Student: The target is the PEP-utilising enzyme mobile domain-containing protein from Actinomycetes.

Target sequence: MNQSNDALPRAGAPDHRVRVLLSPDFDAVEPDEILVAPTTDPSWSSVMFISAALVVDIGSALSHAAVLARELGLPCVVNTRSGTRDLRTGDLVRVDGDAGTVTVLQRA

Starting antibody Fv, with heavy (HC) and light (LC) chains each numbered sequentially: VH: EVQLVQSGAEVKKPGSSVKVSCKASGGTFRPLLFSWVRQAPGQGLEWMGGIFLVLGTPNYAQKFQGRVTITADESTSTAYMELSSLRSEDTAVYYCARIFLRGRSALDSWGQGTLVTVSS VL: NFMLTQPHSVSESPGKTVTISCTRSSGKSTFKLLYWYQQRPGSAPTTVIYRGDKRPSGVPDRFSGSIDSSSNSASLTISGLKTEDEADYYCQSMESDSFFAVFGGGTKLTVL

Backbone model:
Amino acid sequence: MNQSNDALPRAGAPDHRVRVLLSPDFDAVEPDEILVAPTTDPSWSSVMFISAALVVDIGSALSHAAVLARELGLPCVVNTRSGTRDLRTGDLVRVDGDAGTVTVLQRA
Amino acid sequence: EVQLVQSGAEVKKPGSSVKVSCKASGGTFRPLLFSWVRQAPGQGLEWMGGIFLVLGTPNYAQKFQGRVTITADESTSTAYMELSSLRSEDTAVYYCARIFLRGRSALDSWGQGTLVTVSS
Amino acid sequence: NFMLTQPHSVSESPGKTVTISCTRSSGKSTFKLLYWYQQRPGSAPTTVIYRGDKRPSGVPDRFSGSIDSSSNSASLTISGLKTEDEADYYCQSMESDSFFAVFGGGTKLTVL
């Protein structure tokens, strides 16, 4: 399920497994996962810090998700609208923050 | 490459305070976790606290809560650790360390250490 | 809170392999952020393993790290031991969202 969404300029993202979270659960994440969330706020900072990339359903270039991802040097795709529904924990994906795309390489 | 250069050795009297600086050069300052670690003579490494620069939020080991203050100055790329109410058992080498938490990084680095001697 | 336990000392001959353990007193899941540091006498520590099993640039590939979550342990393995590997080795972990760090007590490696 490849989506081209509003891109935020960041370096390319690695090929890593997806972690879909609806709330910031640090215990549920492993380092270097692709964090897929509906949106973020400051309570997500620690989860984002250990993530390889960020994909959010709702956001713009000025949203908290985009601003924090830029501060952390974290590749980010915002405004996917349905990323949390279309992606599943364990999917292998490639995130391109410059192109605003999430490419599914292997379903879980 | 980020290099961490610490302030020079200090000799302090019991009851006083010390403030150690750690200047980062090369690389980006804000997305780093700075950690302060001390080592008493002949002893192991002891974590004192750290600061997550993106949020400016310090955290302290319980043993040092109330005596340690960790800050950062982005304009000079310098982190600081201040330890108050010094005792002789605070005699140690104080290290700053930068911990990179994401990606393929060889950016983890340690300062050279700052000897603080507390003597009456 | 938890503790990290390391053997106080290990020794082995040049060219051989040594493994240094780091055992967590408790934990819910696999280690999240585990580091190994080398400290030679009179010097600052240097990072030899980050995030459980990754080597910084410039660290020889004879250094490797592993995690065994079923036993709450991590290991530093040094193969092809050299006399310059004689040092103190510390594990460190950060397992909470506040990134509080815990250090092991350190292991003195002697190369005979």

Tutor: All structures and binding outcomes here are computed predictions, not measurements.

Student: The first step is HC L101V. Is it expected to keep, gain or lose binding?

Tutor: Likely to keep it. Valine touches target F49 from CDR-H3 as leucine does, so the extra length seems dispensable. With no clear gain, the starting design remains the incumbent.

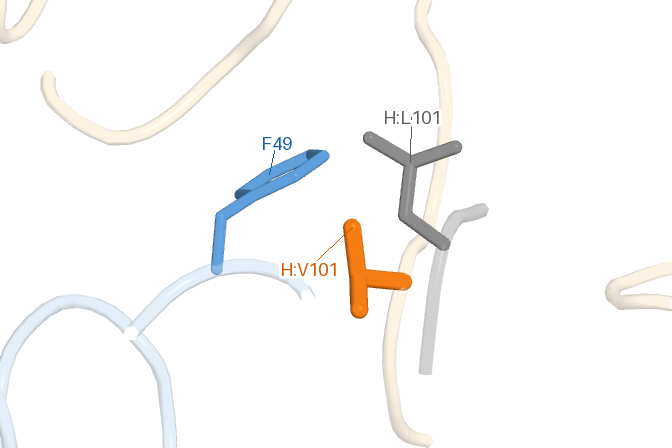
HC L101V beside target F49, with the old side chain gray, the new one orange and the target residue blue. The close-ups each come from a single predicted structure, whose polar contacts are dashed; only those that persist from model to model count as bonds in the text.

Student: Tell me plainly whether LC A101S helps or harms.

Tutor: It harms predicted binding. Neither residue at this CDR-L3 position steadily touches the target, but the pose shifts and LC D97 loses target F26 and S46. The added hydroxyl may act indirectly by unsettling the loop.

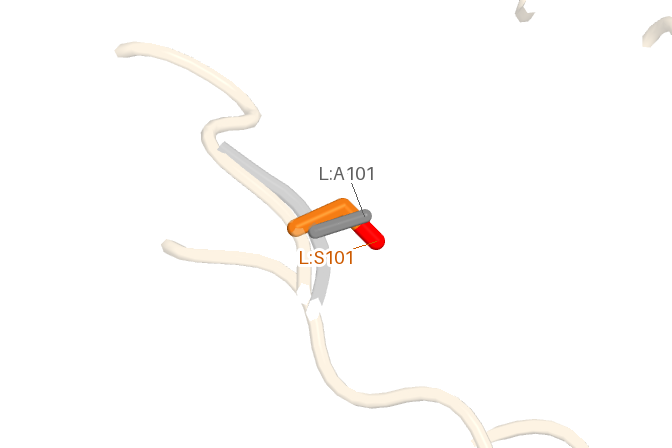
LC A101S, with the old binder overlaid on the new pose and no target residue near enough to draw.

Student: Summarise the consequence of LC S96L.

Tutor: Reduced binding, in the model. This CDR-L3 serine only grazes target F26, while leucine rests against target F26 and F49. However, HC R102 and LC K32 each lose a hydrogen bond to the target's backbone, which may outweigh the new hydrophobic contact.

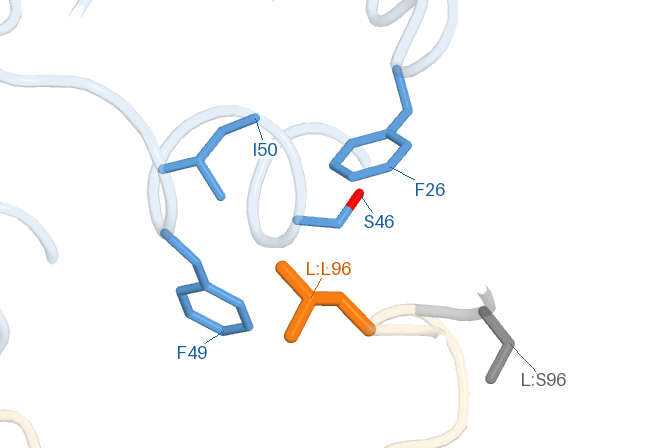
LC S96L near target F26, S46, F49 and I50, with the old binder overlaid on the new pose.

Student: With LC D97T, is binding tightened or loosened?

Tutor: Loosened, by the look of the prediction. The CDR-L3 aspartate lies against target F26, and its backbone hydrogen-bonds to target S46. Threonine scarcely reaches either, and the pose moves. Its branching near the backbone may suit this loop poorly.

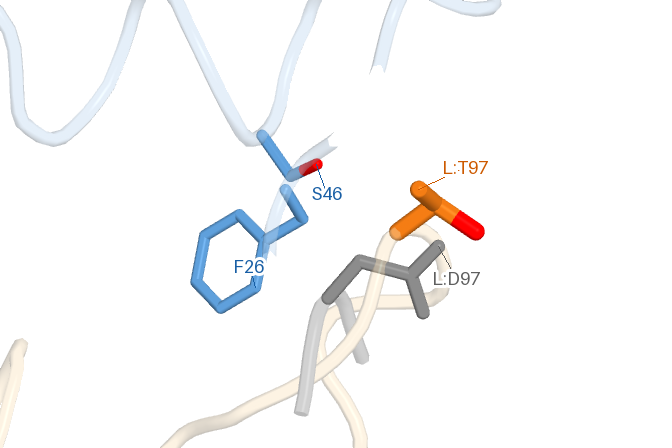
LC D97T beside target F26 and S46.

Student: Is LC D97Y a gain-of-affinity substitution?

Tutor: No, predicted affinity falls sharply. The model cannot place this variant reliably, so the fate of the contacts with target F26 and S46 is unknown. The ring may simply be too large.

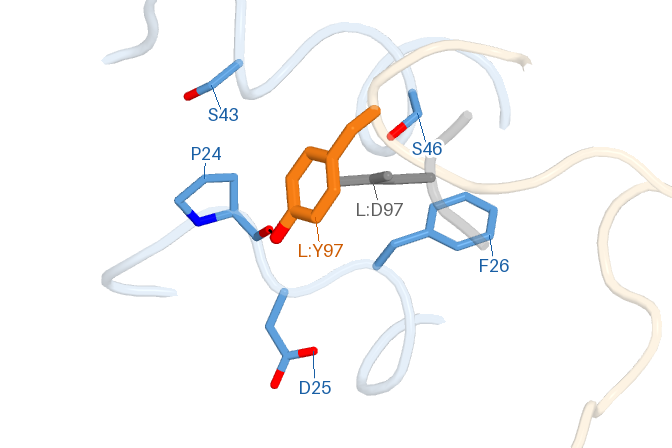
LC D97Y with target P24, D25, F26, S43 and S46.

Student: Does LC K32H bind less or more avidly than the incumbent?

Tutor: Far less avidly, as modelled. This CDR-L1 lysine hydrogen-bonds to the backbone of target F26, D27 and V29. Histidine, shorter and mostly neutral, probably cannot do likewise, though no trustworthy pose emerges to confirm it.

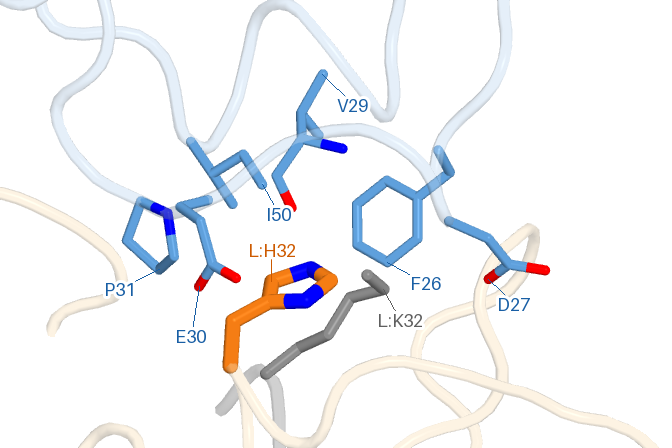
LC K32H with target F26, D27, V29, E30, P31 and I50.

Student: Should LC D97I keep, gain or lose binding?

Tutor: It is expected to lose binding. The pose shifts, and isoleucine leaves target F26 and only brushes target S46. With threonine and tyrosine also behind, aspartate's shape or charge seems to matter here. The incumbent is still the starting design.

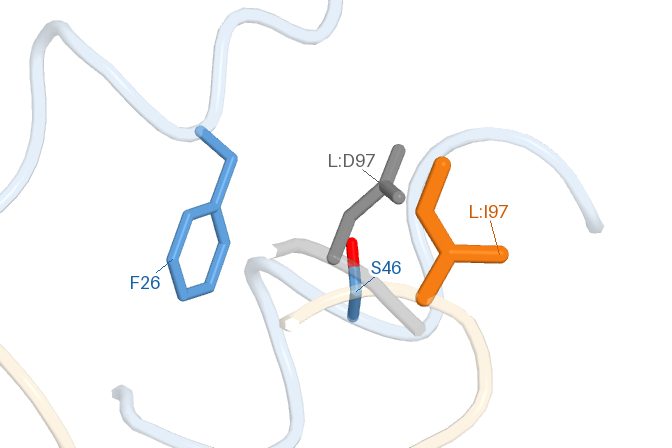
LC D97I beside target F26 and S46.

Student: Does HC P31Y help or harm?

Tutor: It helps predicted binding, and this variant becomes the incumbent. Proline in CDR-H1 touches target L72, whereas tyrosine, in a shifted pose, lies along the target helix at V67, L68 and E71. HC T28 gains hydrogen bonds to target E71, and HC L33 meets target F49 as HC L101 and R102 stop packing there. The broad ring plausibly covers the helix better.

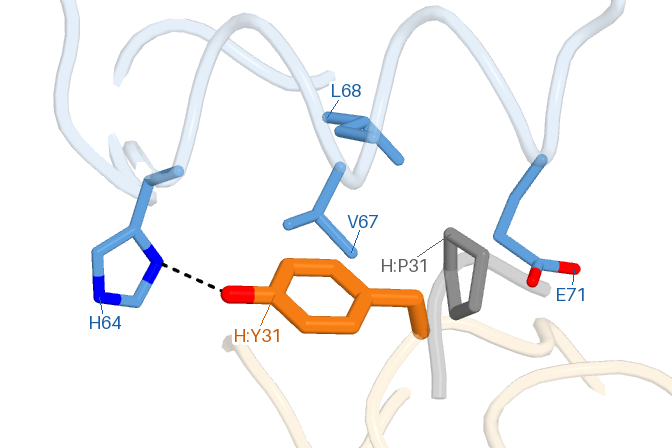
HC P31Y near target H64, V67, L68 and E71, with the old binder overlaid on the new pose.

Student: What is the consequence of LC S96L on this new incumbent?

Tutor: Greatly reduced binding is predicted. Where serine skims target F26, leucine presses on target F26 and I50. But the pose moves, HC T28 loses its hydrogen bonds to target E71, and HC Y31 leaves target V67. Local bulk appears to cost contacts in the other chain.

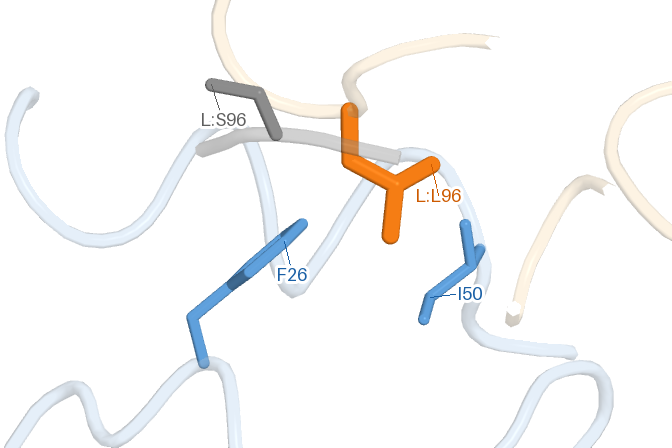
LC S96L beside target F26 and I50.

Student: Does HC L101A tighten or loosen binding?

Tutor: It tightens it, according to the model, and joins HC P31Y in the incumbent. Neither leucine nor alanine has a steady target contact in this background, and HC R102 loses target L74, so the contacts do not explain the gain.

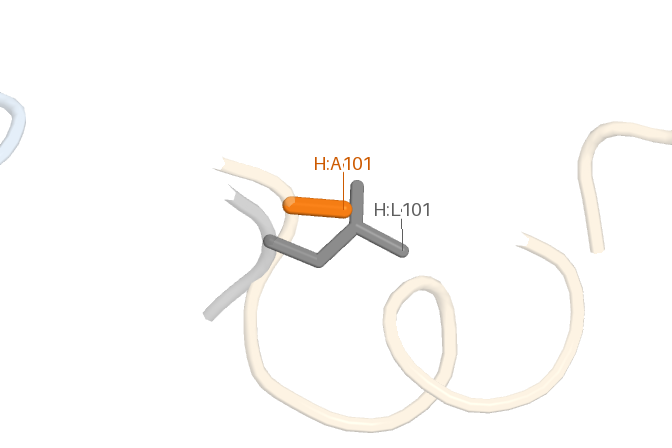
HC L101A, with no target residue near enough to draw.

Student: With both substitutions in place, does LC S96L raise affinity?

Tutor: No, it greatly lowers predicted affinity. Leucine trades serine's faint touch on target F26 for packing with target I50 and a backbone hydrogen bond to target S46. The pose shifts, and LC K32 stops resting on target F26 and I50. In every background tried, leucine seems to gain contacts at other residues' expense.

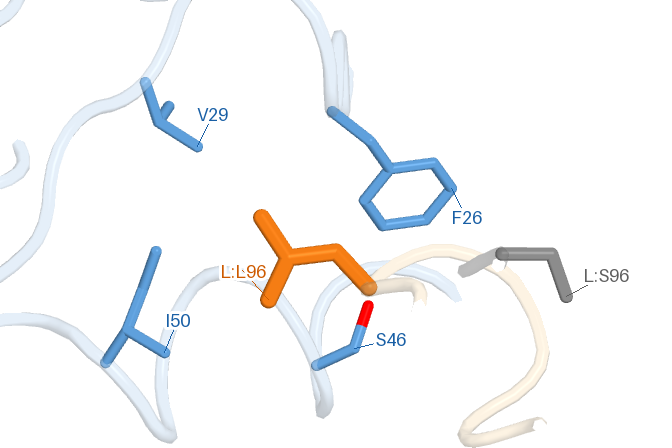
LC S96L near target F26, V29, S46 and I50, with the old binder overlaid on the new pose.

Student: Is LC F31V less or more avid than the incumbent?

Tutor: Much less avid, by prediction. Both residues hardly reach target P31, so the contacts offer no explanation. Phenylalanine might support CDR-L1 and thereby position LC K32, but that is conjecture.

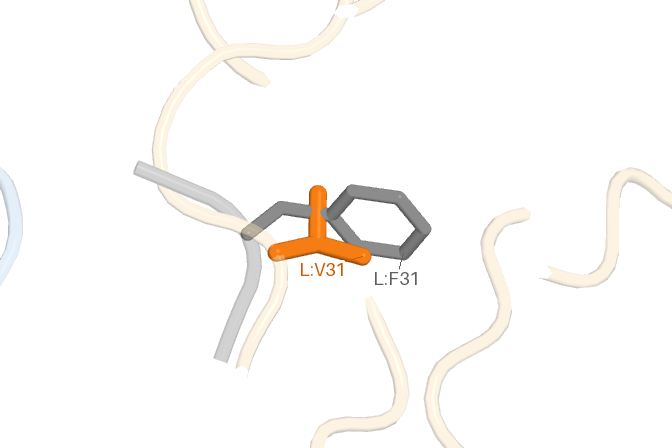
LC F31V, with no target residue close enough to show.

Student: Would HC F52L keep, gain or lose binding?

Tutor: It is predicted to lose a great deal. The CDR-H2 phenylalanine sits against target F49 and L68, while leucine loses both and merely grazes target S45. Hydrophobicity alone seems insufficient without the ring's reach and flat face.

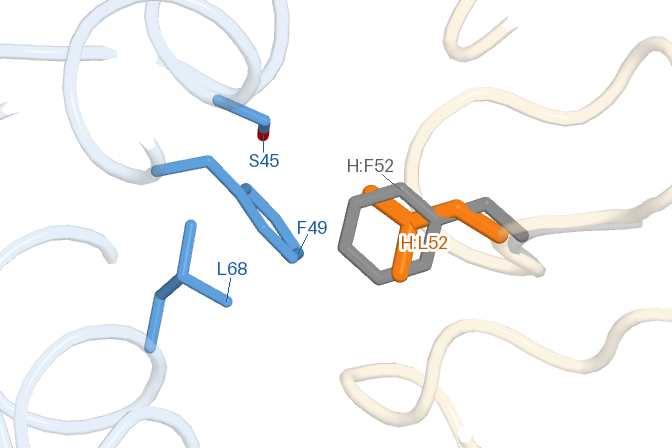
HC F52L with target S45, F49 and L68.

Student: Plainly, is HC T28K a help or a harm?

Tutor: A harm to computed binding. Lysine keeps the packing with target V67 and E71, and its backbone still hydrogen-bonds to that glutamate, but threonine's side-chain hydrogen bond disappears. No salt bridge replaces it, suggesting that a well-placed hydroxyl serves better here than a flexible positive charge.

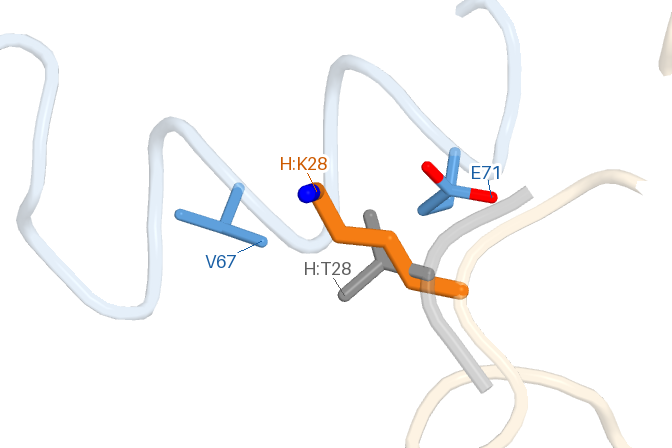
HC T28K beside target V67 and E71.

Student: Sum up what HC Y31L does to binding.

Tutor: Strongly reduced binding is expected. In the incumbent, tyrosine spans target H64, V67, L68 and E71, of which leucine retains only E71. HC R30 gains a salt bridge to that glutamate, but HC T28 loses its hold on it. As with proline, a smaller, nonaromatic residue seems unable to seat the loop as well.

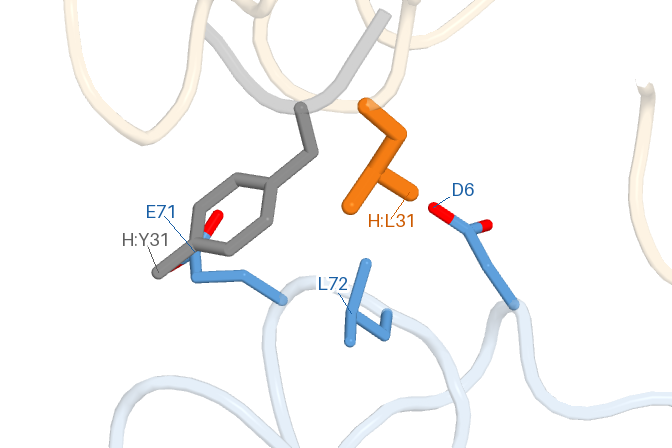
HC Y31L near target D6, E71 and L72, with the old binder overlaid on the new pose.

Student: Which design comes out best across these steps?

Tutor: The one carrying HC P31Y and HC L101A. It is predicted to bind far better than the start, with moderate confidence in its interface.

Its sequence: VH: EVQLVQSGAEVKKPGSSVKVSCKASGGTFRYLLFSWVRQAPGQGLEWMGGIFLVLGTPNYAQKFQGRVTITADESTSTAYMELSSLRSEDTAVYYCARIFARGRSALDSWGQGTLVTVSS VL: NFMLTQPHSVSESPGKTVTISCTRSSGKSTFKLLYWYQQRPGSAPTTVIYRGDKRPSGVPDRFSGSIDSSSNSASLTISGLKTEDEADYYCQSMESDSFFAVFGGGTKLTVL

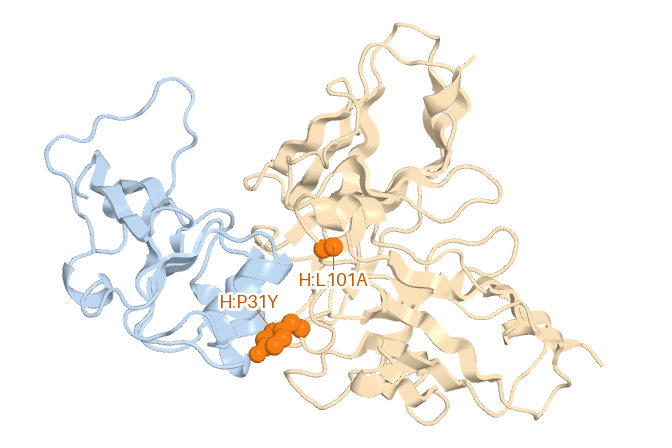
The whole final complex, with the target pale blue, the binder pale orange and the side chains changed by HC P31Y and HC L101A as orange spheres.

Student: What does this target want from a binder?

Tutor: The predictions favor aromatic rings against its helices: tyrosine at HC 31 along target H64, V67, L68 and E71, and phenylalanine at HC 52 across target F49 and L68. They also favor well-placed polar groups, with threonine at HC 28 bonding to target E71 and lysine at LC 32 reaching the backbone of target D27 and V29. Beside target F26, aspartate is preferred at LC 97.

Other modelled contacts are untested by substitution. HC R102 hydrogen-bonds to the target's backbone, LC R51 and K54 pair with target D32, and HC L33, HC F100, LC L33 and LC F99 gather around target F49.

The predictions also favor small residues at the margins, namely alanine at HC 101 and LC 101 and serine at LC 96. They argue against adding leucine at LC 96 for extra contact, and against trading the tested aromatic rings for aliphatic side chains, even at LC F31, which scarcely meets the target.